# Editing an antibody against early nodulin-like protein 18

The surface our binder covers is mostly loops, with a short stretch of helix alongside, and it mixes acidic and polar side chains with some exposed hydrophobic ones. It belongs to the phytocyanin domain of early nodulin-like protein 18 from Arabidopsis thaliana.

Here is the target: KNYTVGESTGWFDIQERPSANYQKWADSKSFSLGDFLIFNTDSNHSVVQTYDFKTYKDCDYDNNENNDTTEWSAANPSATSPVPVSISVPLVKEGSNYFFSGNYDGEQCKFGQHFMINVTH

And here is the starting antibody Fv: VH: EVQLVQSGAEVKKPGASVKVSCKASGYTVYEGIIHWVRQAPGQGLEWIGGILASLGADIYRRKFQGRVTMTADTSTSTVYMELSSLRSEDTAVYYCARGNDDTVIYWGQGTLVTVSS VL: DVQVTQSPSSLSASVGDRVTITCRSSQSLLRSGGKNALSWYLHKPGKAPQLLIYEASNRASGVPDRFSGSGSGTDFTLTISSLQPEDFATYYCMQSLTPRYTFGQGTKVEIK

Predicted structure:
Amino acid sequence: KNYTVGESTGWFDIQERPSANYQKWADSKSFSLGDFLIFNTDSNHSVVQTYDFKTYKDCDYDNNENNDTTEWSAANPSATSPVPVSISVPLVKEGSNYFFSGNYDGEQCKFGQHFMINVTH
Amino acid sequence: EVQLVQSGAEVKKPGASVKVSCKASGYTVYEGIIHWVRQAPGQGLEWIGGILASLGADIYRRKFQGRVTMTADTSTSTVYMELSSLRSEDTAVYYCARGNDDTVIYWGQGTLVTVSS
Amino acid sequence: DVQVTQSPSSLSASVGDRVTITCRSSQSLLRSGGKNALSWYLHKPGKAPQLLIYEASNRASGVPDRFSGSGSGTDFTLTISSLQPEDFATYYCMQSLTPRYTFGQGTKVEIK
């Protein structure tokens, strides 16, 4: 089953879309192993997935010391002309899965571009 | 009509703190980012930071990190900016501002904060 | 942080002159959908700043047609086609691409 993150809001900077609330979206859904998260975004935005709470809490997009953090990117980030992309992330591990933006040295994450889910069965 | 009304002028000594209020009418403070901008005498506009009450998120210009705190009281539609460890160079007119999306449109009337010995 | 730099720092002009102010960003301000996160403001002593142009080229409500904005990416221009007495002020560009917003240093337009 596919879940579109943020629905029509997509995955974008909070300052561009201050009405976005990704955690509220996430809390309304139930997620299972084998489901997919679909991030509709552009080539200038990143999706970081981690299983480590401290990495998520600190928005530490560079930390992969335990091989538990993945940066999903659809294209090279060129600053001149962003293009629409759709990033498909499979849910392959039960328990807490954390997602956040790595943009601007983690500052987008600190300003609210993040969410967590619980994946079952 | 959207209005932002700020608290009155303040005179402070170096080392003190100041807390400026910004009350919104015509919308709620938790639905957009409230920014604070200042202008010291003879200087340009300087962005201080912003708060998005709906997510409990704030962000500050690096030079103010550790000295500035922004808070919101959604029940009164009021945002506060507190600046601590005041110095004479903090003398400025302080503005709160809000816009749609990332565009800043509505501005408060300004609050003069004077820091003098 | 993204820096924006205005040119010139000041200028002297007469009523009726065409005035051009430039703003250069240290990185592209272009977002998806063709929107640039760049605004222009007018500021007079004793008054709150006033939005003139948003998204690089859109005039804000109530702003006269003599004001126009152009440019994309890193290079932006504010043009006043025929300067009026009320236009003597300081003008600022501002980037809002990043979570920490940045103003240019300002351009003071003075009467000759």
């Amino acid at each position: 089953k596919n879940y579109t993150v943020g629905e029509s809001t997509g995955w974008f900077d909070i300052q561009e879309r201050p009405s976005a609330n990704y955690q509220k979206w996430a809390d309304s859904k139930s997620f299972s192993l084998g489901d997919f998260l679909i991030f509709n975004t552009d080539s200038n935005h990143s999706v970081v997935q981690t299983y480590d709470f401290k990495t998520y809490k600190d928005c530490d997009y560079d930390n992969n010391e335990n091989n538990d953090t993945t940066e999903w990117s659809a294209a090279n980030p060129s600053a001149t002309s962003p293009v629409p992309v759709s990033i498909s992330v499979p849910l392959v591990k039960e328990g807490s899965n954390y997602f956040f933006s790595g943009n601007y040295d983690g500052e987008q994450c600190k300003f609210g571009q993040h969410f967590m889910i619980n994946v079952t069965h | 009509e959207v209005q932002l009304v700020q608290s009155g002028a303040e005179v402070k000594k170096p080392g003190a703190s100041v807390k400026v209020s910004c009350k919104a009418s015509g919308y709620t403070v938790y639905e957009g980012i409230i920014h604070w901008v200042r202008q010291a005498p003879g200087q340009g506009l300087e962005w201080i930071g912003g708060i998005l009450a709906s997510l409990g998120a704030d962000i500050y210009r690096r030079k103010f990190q550790g000295r500035v705190t922004m808070t919101a009281d959604t029940s009164t539609s009021t945002v506060y900016m507190e600046l601590s460890s005041l110095r004479s160079e903090d003398t400025a007119v302080y503005y709160c501002a809000r816009g749609n999306d990332d565009t800043v449109i509505y501005w408060g009337q300004g609050t003069l904060v004077t820091v003098s010995s | 942080d993204v820096q924006v730099t205005q040119s010139p720092s000041s200028l002297s002009a007469s009523v009726g002159d065409r005035v051009t102010i430039t703003c250069r960003s240290s990185q592209s301000l272009l977002r998806s959908g063709g929107k640039n996160a760049l605004s222009w403001y007018l500021h007079k002593p004793g008054k709150a700043p006033q939005l003139l142009i948003y998204e690089a080229s859109n005039r804000a409500s109530g702003v006269p047609d003599r004001f126009s904005g152009s440019g994309s990416g890193t290079d932006f221009t504010l043009t006043i086609s025929s300067l009026q007495p009320e236009d003597f002020a300081t003008y600022y560009c501002m980037q809002s691409l990043t979570p920490r917003y940045t103003f240019g240093q300002g351009t003071k337009v003075e009467i000759k």

All the structures and binding effects we discuss are computed predictions, and experiments might tell a different story. Numbering runs sequentially along each chain. Binder residues carry VH or VL, and the others belong to the target. Each trial edits the template, meaning the best design so far.

Trial 1. We begin in CDR-H3 with VH D102S, T103A and V104L. Only VH Asp102 holds the target, through a backbone-to-backbone hydrogen bond with Gln15. Predicted affinity turns out about the same, and the template stays. None of the new residues makes a lasting contact, which suggests that this bond is dispensable or that shifts elsewhere compensate.

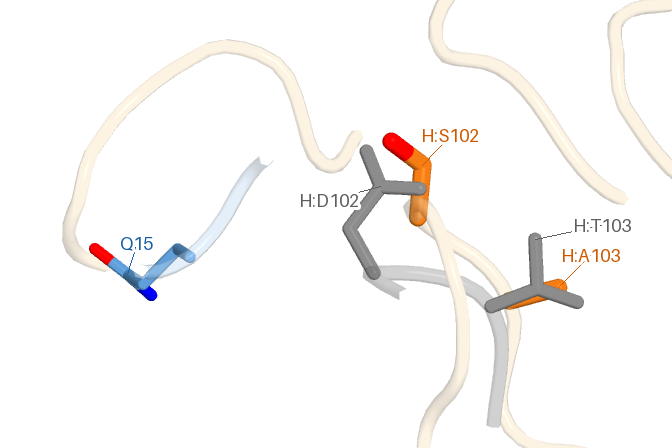
VH D102S and T103A near Gln15, with old side chains in gray, new ones in orange and target residues in blue. These views use one predicted model apiece and draw its polar contacts as dashes; the description keeps to bonds found in a majority of the models.

Trial 2. The edits are VL R31H, L97Q and T98V. VL Arg31 forms a salt bridge with Glu16, the backbone of VL Leu97 bonds to Gln15, and VL Thr98 rests against Tyr104. When binding is computed, these edits hurt it badly, and we drop them. No reliable pose emerges. Losing the salt bridge may contribute, but we cannot single out one edit.

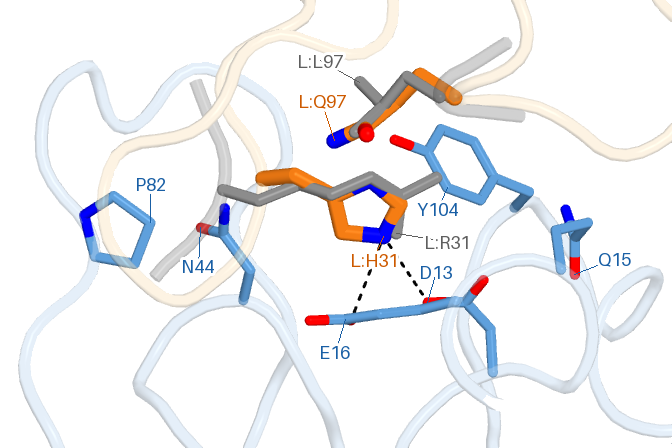
VL R31H and L97Q with Asp13, Gln15, Glu16 and Tyr104.

Trial 3. Now we take VH D102S with VL A37V and Y101H. VH Asp102 bonds to the Gln15 backbone, VL Tyr101 lies against that same residue, and VL Ala37 has no stable contact. The predicted effect on binding is neutral, so the template stands. VL His101 hydrogen-bonds to Gln15 while the VH backbone bond disappears, perhaps an even exchange.

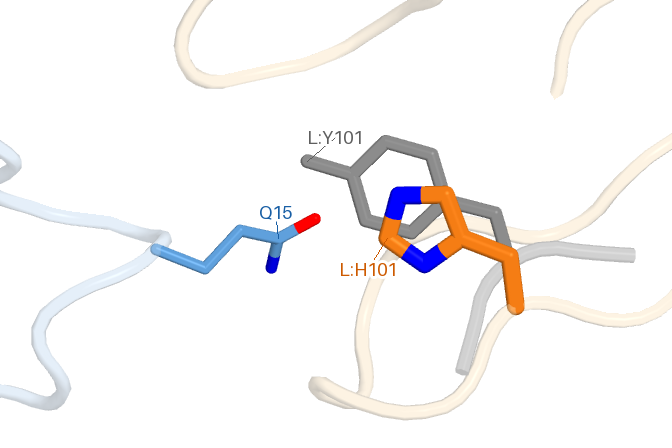
VL Y101H beside Gln15.

Trial 4. Here the edits are VH D102Q with VL S28F and S96H. VH Asp102 has its bond to Gln15, VL Ser28 grazes Ala79 and Thr80, and VL Ser96 just reaches Gln15. With these in place, modelled binding falls, and we leave them behind. VL Phe28 spreads along the loop from Ser78 to Ser81, but the other new residues lose Gln15, and VL Arg31 loses its salt bridge. The added packing probably cannot repay those polar losses.

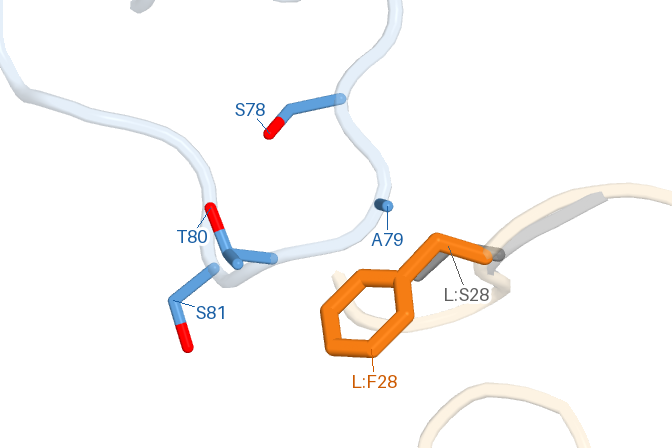
VL S28F with Ser78, Ala79, Thr80 and Ser81.

Trial 5. Consider VH I33Y, VH A57Y and VL R31Y. VH Ile33 touches Gln15, Pro18 and Phe111, VH Ala57 also meets Phe111, and VL Arg31 pairs with Glu16. In short, predicted binding heads steeply downward, and the template stays. The binder cannot be placed with confidence. Tyrosines might crowd Phe111, although without a pose that is a guess.

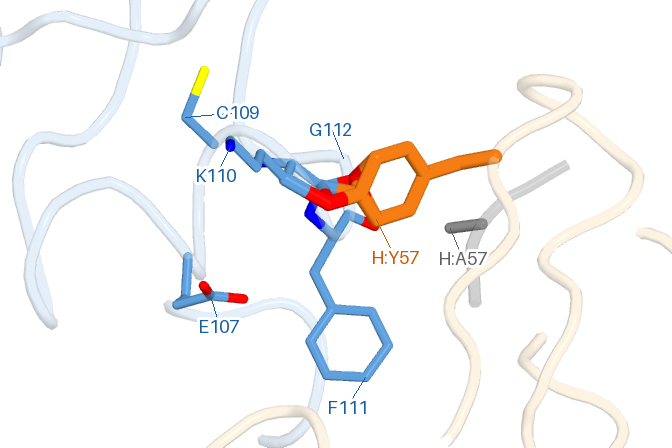
VH A57Y with Glu107, Lys110, Phe111 and Gly112.

Trial 6. We combine VH D102S and I105L with VL Y101H. VH Asp102 and VL Tyr101 both engage Gln15, while VH Ile105 has no regular partner on the target. Binding-wise, the variant is predicted to be severely impaired, and we discard it. VL His101 bonds to Gln15 as in trial 3, and VH Ser102 only skims it. Relative to that trial, VH I105L is present and VL A37V absent, but the contacts do not explain so large a gap.

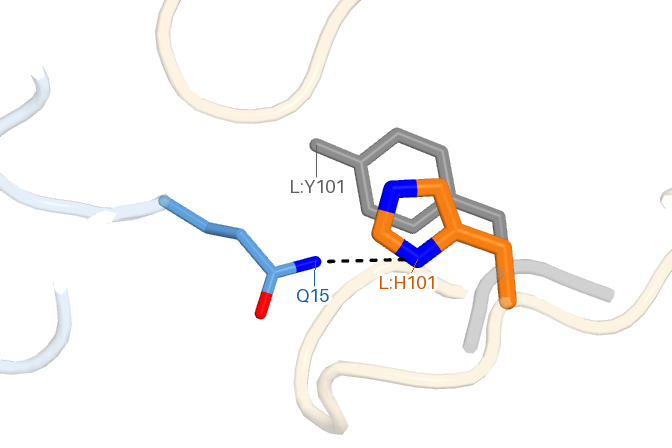
VL Y101H and nearby Gln15.

Trial 7. Now VL Y101H comes alone, replacing the tyrosine that leans on Gln15. Computed affinity turns out lower, so we keep the template. The histidine scarcely reaches Gln15 here, VH Asp102 loses its backbone bond, and VL Pro99 leaves Tyr104. In this template, the larger ring may help support the surrounding contacts.

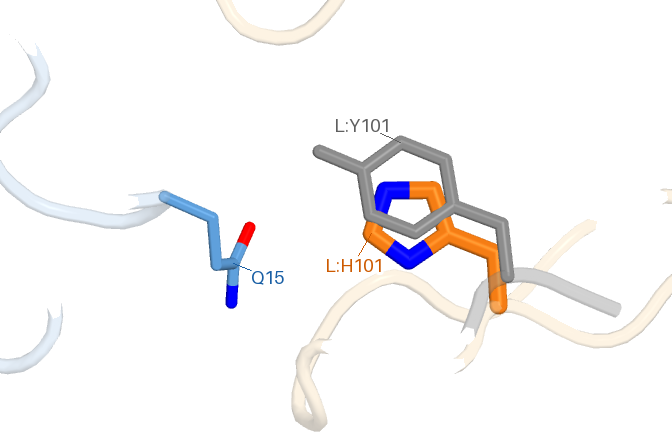
The single edit VL Y101H with Gln15.

Trial 8. Next are VH I33L, VL R31F and VL G33S. VH Ile33 contacts Gln15, Pro18 and Phe111, VL Arg31 pairs with Glu16, and VL Gly33 holds nothing. Evaluated computationally, the edits neither help nor hurt binding, and are not kept. VH Leu33 retains only Phe111, VL Phe31 lies against Gln15 and Glu16, and VL Ser33 brushes Glu16 and Arg17. The Glu16 salt bridge thus looks replaceable, and its loss alone is unlikely to explain trials 2 and 5.

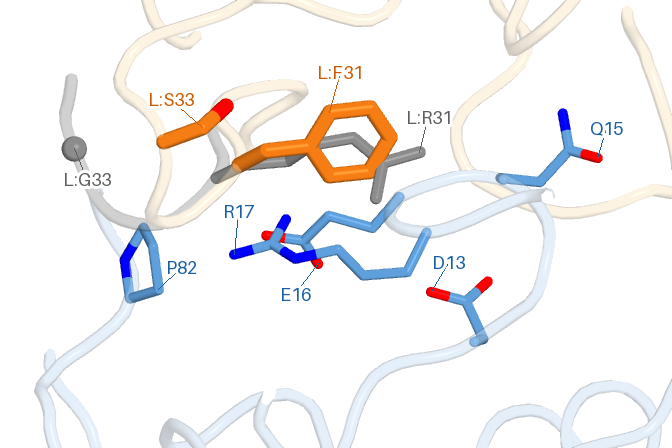
VL R31F and G33S with Gln15, Glu16 and Arg17.

Trial 9. In CDR-L3 we try VL P99Y and Y101Q. VL Pro99 sits against Tyr104, Glu107 and Gln108, and VL Tyr101 against Gln15. The expected effect on binding is neutral, and the template remains. VL Tyr99 hydrogen-bonds to Asp13 and the Gln15 backbone and contacts Glu107 and Phe111. Meanwhile VL Gln101 hardly meets Gln15 and VH Ile33 lets go of it, so gains and losses may cancel.

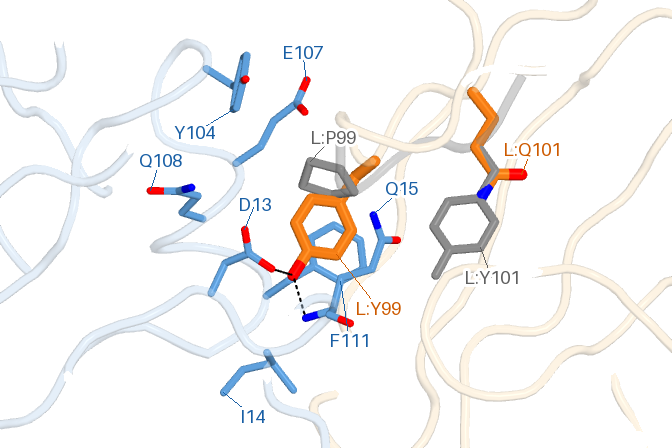
VL P99Y and Y101Q with Asp13, Gln15, Glu107 and Phe111.

Trial 10. The edits are VH D101L and VL P99I. VH Asp101 lightly touches Gln15, Glu16 and Pro18, and VL Pro99 meets Tyr104, Glu107 and Gln108. With both in place, predicted binding stays level, and the template is unchanged. VH Leu101 settles against Pro18. VL Ile99 contacts Ile14, Gln15, Glu107 and Phe111, and its backbone bonds to Glu107. Contacts lost by VH Ile33 and VH Leu55 may offset this.

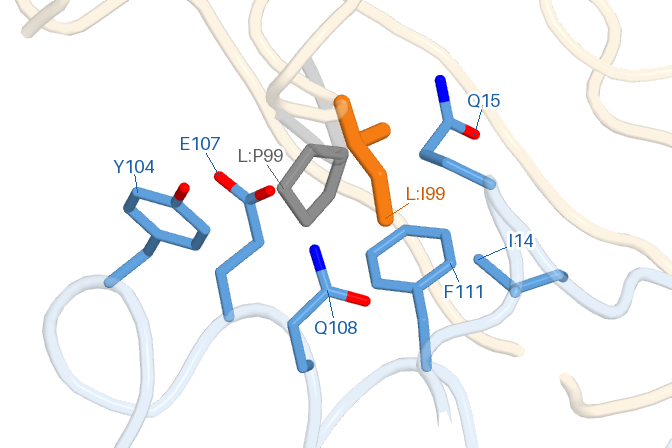
VL P99I with Ile14, Gln15, Glu107 and Phe111.

Trial 11. VL L30V shortens a CDR-L1 leucine that rests on Pro82. In sum, modelled binding moves in neither direction, and the leucine stays. Valine still reaches Pro82, so this spot seems to tolerate a smaller hydrophobic group.

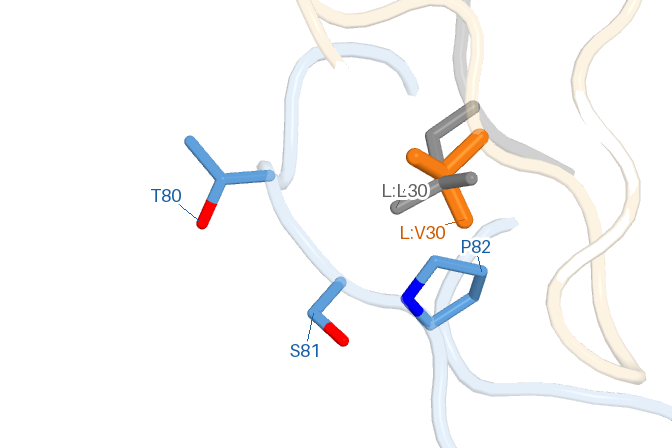
VL L30V with Thr80, Ser81 and Pro82.

Trial 12. Now VL P99I comes alone, replacing the proline against Tyr104, Glu107 and Gln108. Binding-wise, this variant is predicted to be improved, and it becomes the template. VL Ile99 reaches Ile14, Gln15 and Phe111, and VH Leu52 and VH Leu55 also close on Phe111. A branched hydrophobic side chain plausibly helps bury that ring. Similar contacts appear in trial 10, so VH D101L seems to cancel the benefit there, for reasons the contacts leave unclear.

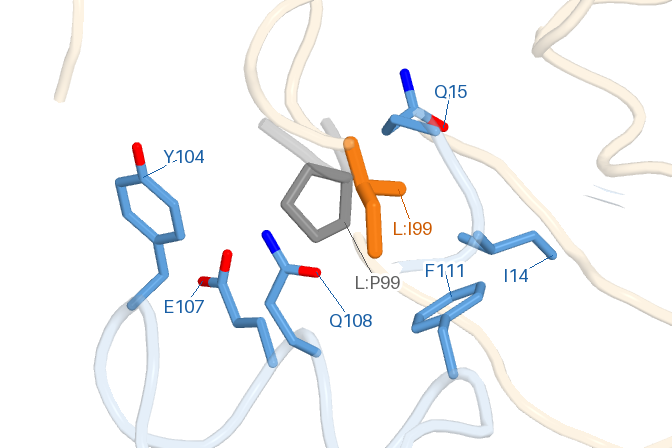
The single edit VL P99I with Ile14, Gln15, Tyr104 and Phe111.

Trial 13. We apply VH N100D with VL G33N and Y101H. In this template VH Asn100 grazes Pro18, VL Gly33 has no partner, and VL Tyr101 only brushes Gln15. Predicted affinity turns out higher, and all three edits carry forward. The new residues do little directly: VH Asp100 makes no stable contact, VL Asn33 skims Glu16, and VL His101 skims Gln15. Elsewhere, VH Arg62 gains a salt bridge with Asp105, VL Gln27 bonds to Tyr104, and VL Ser28 meets Thr80. The binder may be settling differently, and we cannot credit any one edit.

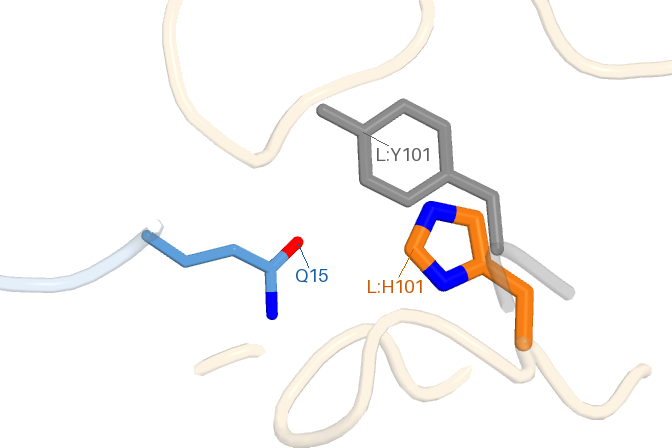
VL Y101H shown with Gln15.

Trial 14. Next come VL N33S and H101R, replacing residues that faintly touch Glu16 and Gln15, respectively. When binding is computed, the pair helps slightly, and it joins the template. VL Ser33 has no lasting contact, while VL Arg101 hydrogen-bonds to Gln15. Arginine's long reach and hydrogen-bond donors may account for the small gain, though the edits are not tested separately.

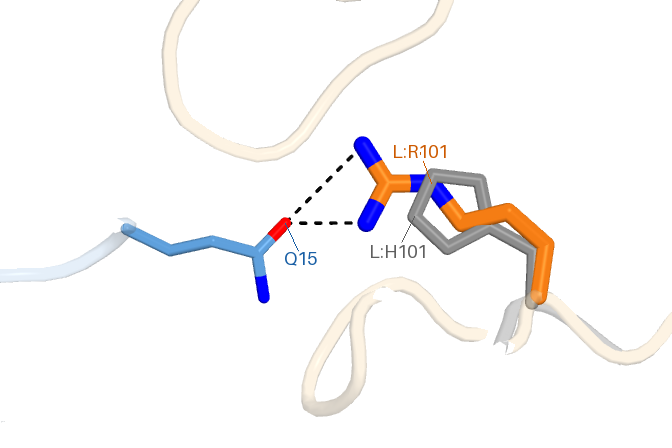
VL H101R beside Gln15.

Trial 15. We try VH G56D with VL S33N and R101H. Neither VH Gly56 nor VL Ser33 holds the target, and VL Arg101 bonds to Gln15. The modelled effect on binding is neutral, so the template stands. VH Asp56 finds no partner, VL Asn33 grazes Glu16, and VL His101 lacks the Gln15 bond. A new salt bridge from VL Arg31 to Asp13 may compensate, and any advantage of VL Arg101 looks small.

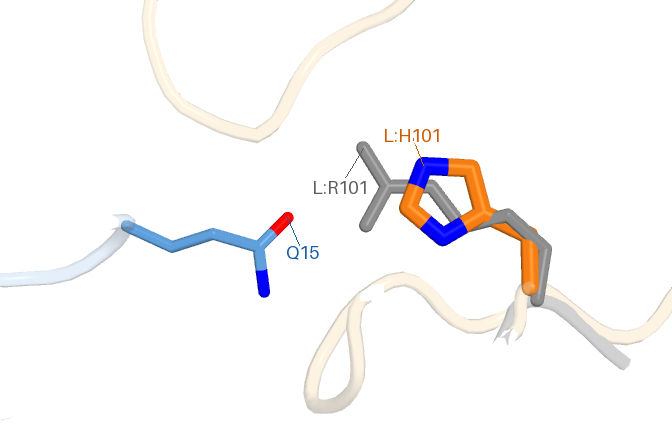
VL R101H beside Gln15.

Trial 16. Here we have VH A57L with VL Q27K and L30W. VH Ala57 touches Phe111, VL Gln27 meets Pro77 and bonds to Tyr104, and VL Leu30 now rests on Ser81. With these in place, expected binding stays level, and we keep the template. VH Leu57 retains Phe111. VL Trp30 covers Thr80 through Pro82 and forms hydrogen bonds with Asn44 and the Ala79 backbone. However, VL Lys27 loses its partners and VL Ser28 leaves Thr80, which probably evens things out.

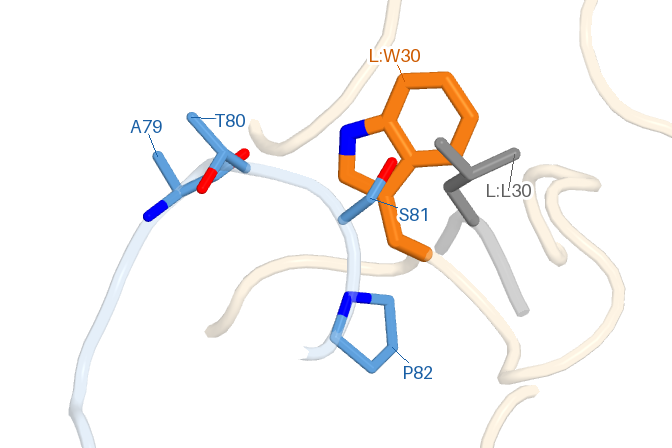
VL L30W with Ala79, Thr80, Ser81 and Pro82.

Trial 17. The edits are VH D101Y and T103A with VL R101H. Neither VH residue has a stable contact, while VL Arg101 bonds to Gln15. In short, predicted binding shows no clear movement, and the template stays. VH Tyr101 lies against Ile14, Gln15 and Pro18, and VH Ala103 remains unengaged. VL His101 only brushes Gln15, and bonds to the backbones of Thr80 and Tyr104 disappear, so new packing may simply replace lost hydrogen bonds.

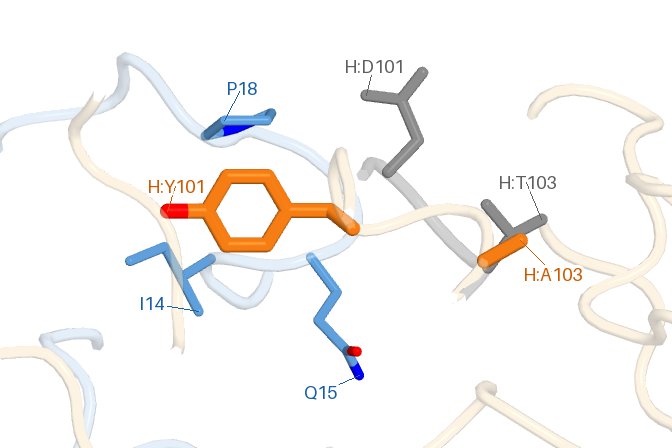
VH D101Y and T103A with Ile14, Gln15 and Pro18.

The best design overall is the template from trial 14, which differs from the start by VH N100D and by VL G33S, P99I and Y101R. It is predicted to bind far better than the starting antibody, and its interface is modelled with confidence.

Here is its sequence: VH: EVQLVQSGAEVKKPGASVKVSCKASGYTVYEGIIHWVRQAPGQGLEWIGGILASLGADIYRRKFQGRVTMTADTSTSTVYMELSSLRSEDTAVYYCARGDDDTVIYWGQGTLVTVSS VL: DVQVTQSPSSLSASVGDRVTITCRSSQSLLRSSGKNALSWYLHKPGKAPQLLIYEASNRASGVPDRFSGSGSGTDFTLTISSLQPEDFATYYCMQSLTIRRTFGQGTKVEIK

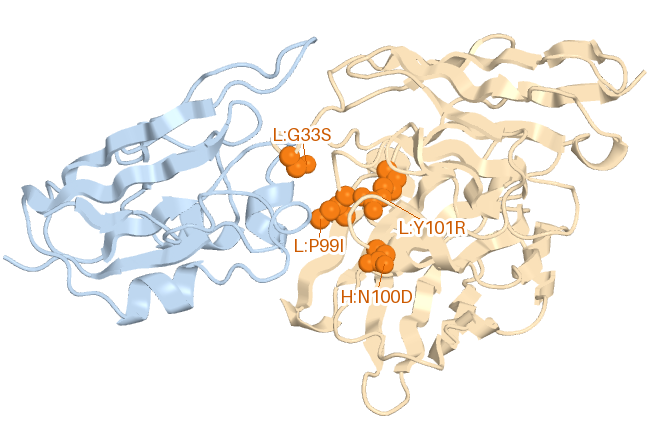
The final complex, with the target in pale blue, the binder in pale orange and the side chains that differ from the start as orange spheres.

So what does this target want? The predictions favor a hydrophobic cup around Phe111, built from VH Ile33, VH Leu52, VH Leu55, VH Ala57 and VH Ile59 and completed by VL Ile99. That isoleucine is the only edit that improves predicted binding when tested alone. Leucine appears tolerated at VH 33 and VH 57.

Around the cup, they favor polar partners. Gln15 takes hydrogen bonds from the backbones of VL Ser96 and VL Leu97, and a long donor such as arginine at VL 101 may add a little. Positive side chains suit the acidic surface, with VH Arg62 and VL Arg100 at Asp105 and VL Arg31 at Glu16. Neutral polar residues in CDR-L1 complete the rim: VL Gln27 at Tyr104, VL Ser28 along Ser78 to Thr80, and VL Ser32 at Asp42.

The predictions argue against placing tyrosines together at VH 33, VH 57 and VL 31, and against the combination of VL R31H, L97Q and T98V. Histidine at VL 101 depends on context, faring poorly alone in the starting antibody and much worse alongside VH D102S and I105L. Large aromatics at VL 28, VL 30 or VH 101 add contacts, but the variants carrying them also lose polar links and show no predicted gain. What the predictions favor is enclosing Phe111 with aliphatic side chains while keeping the surrounding polar network intact.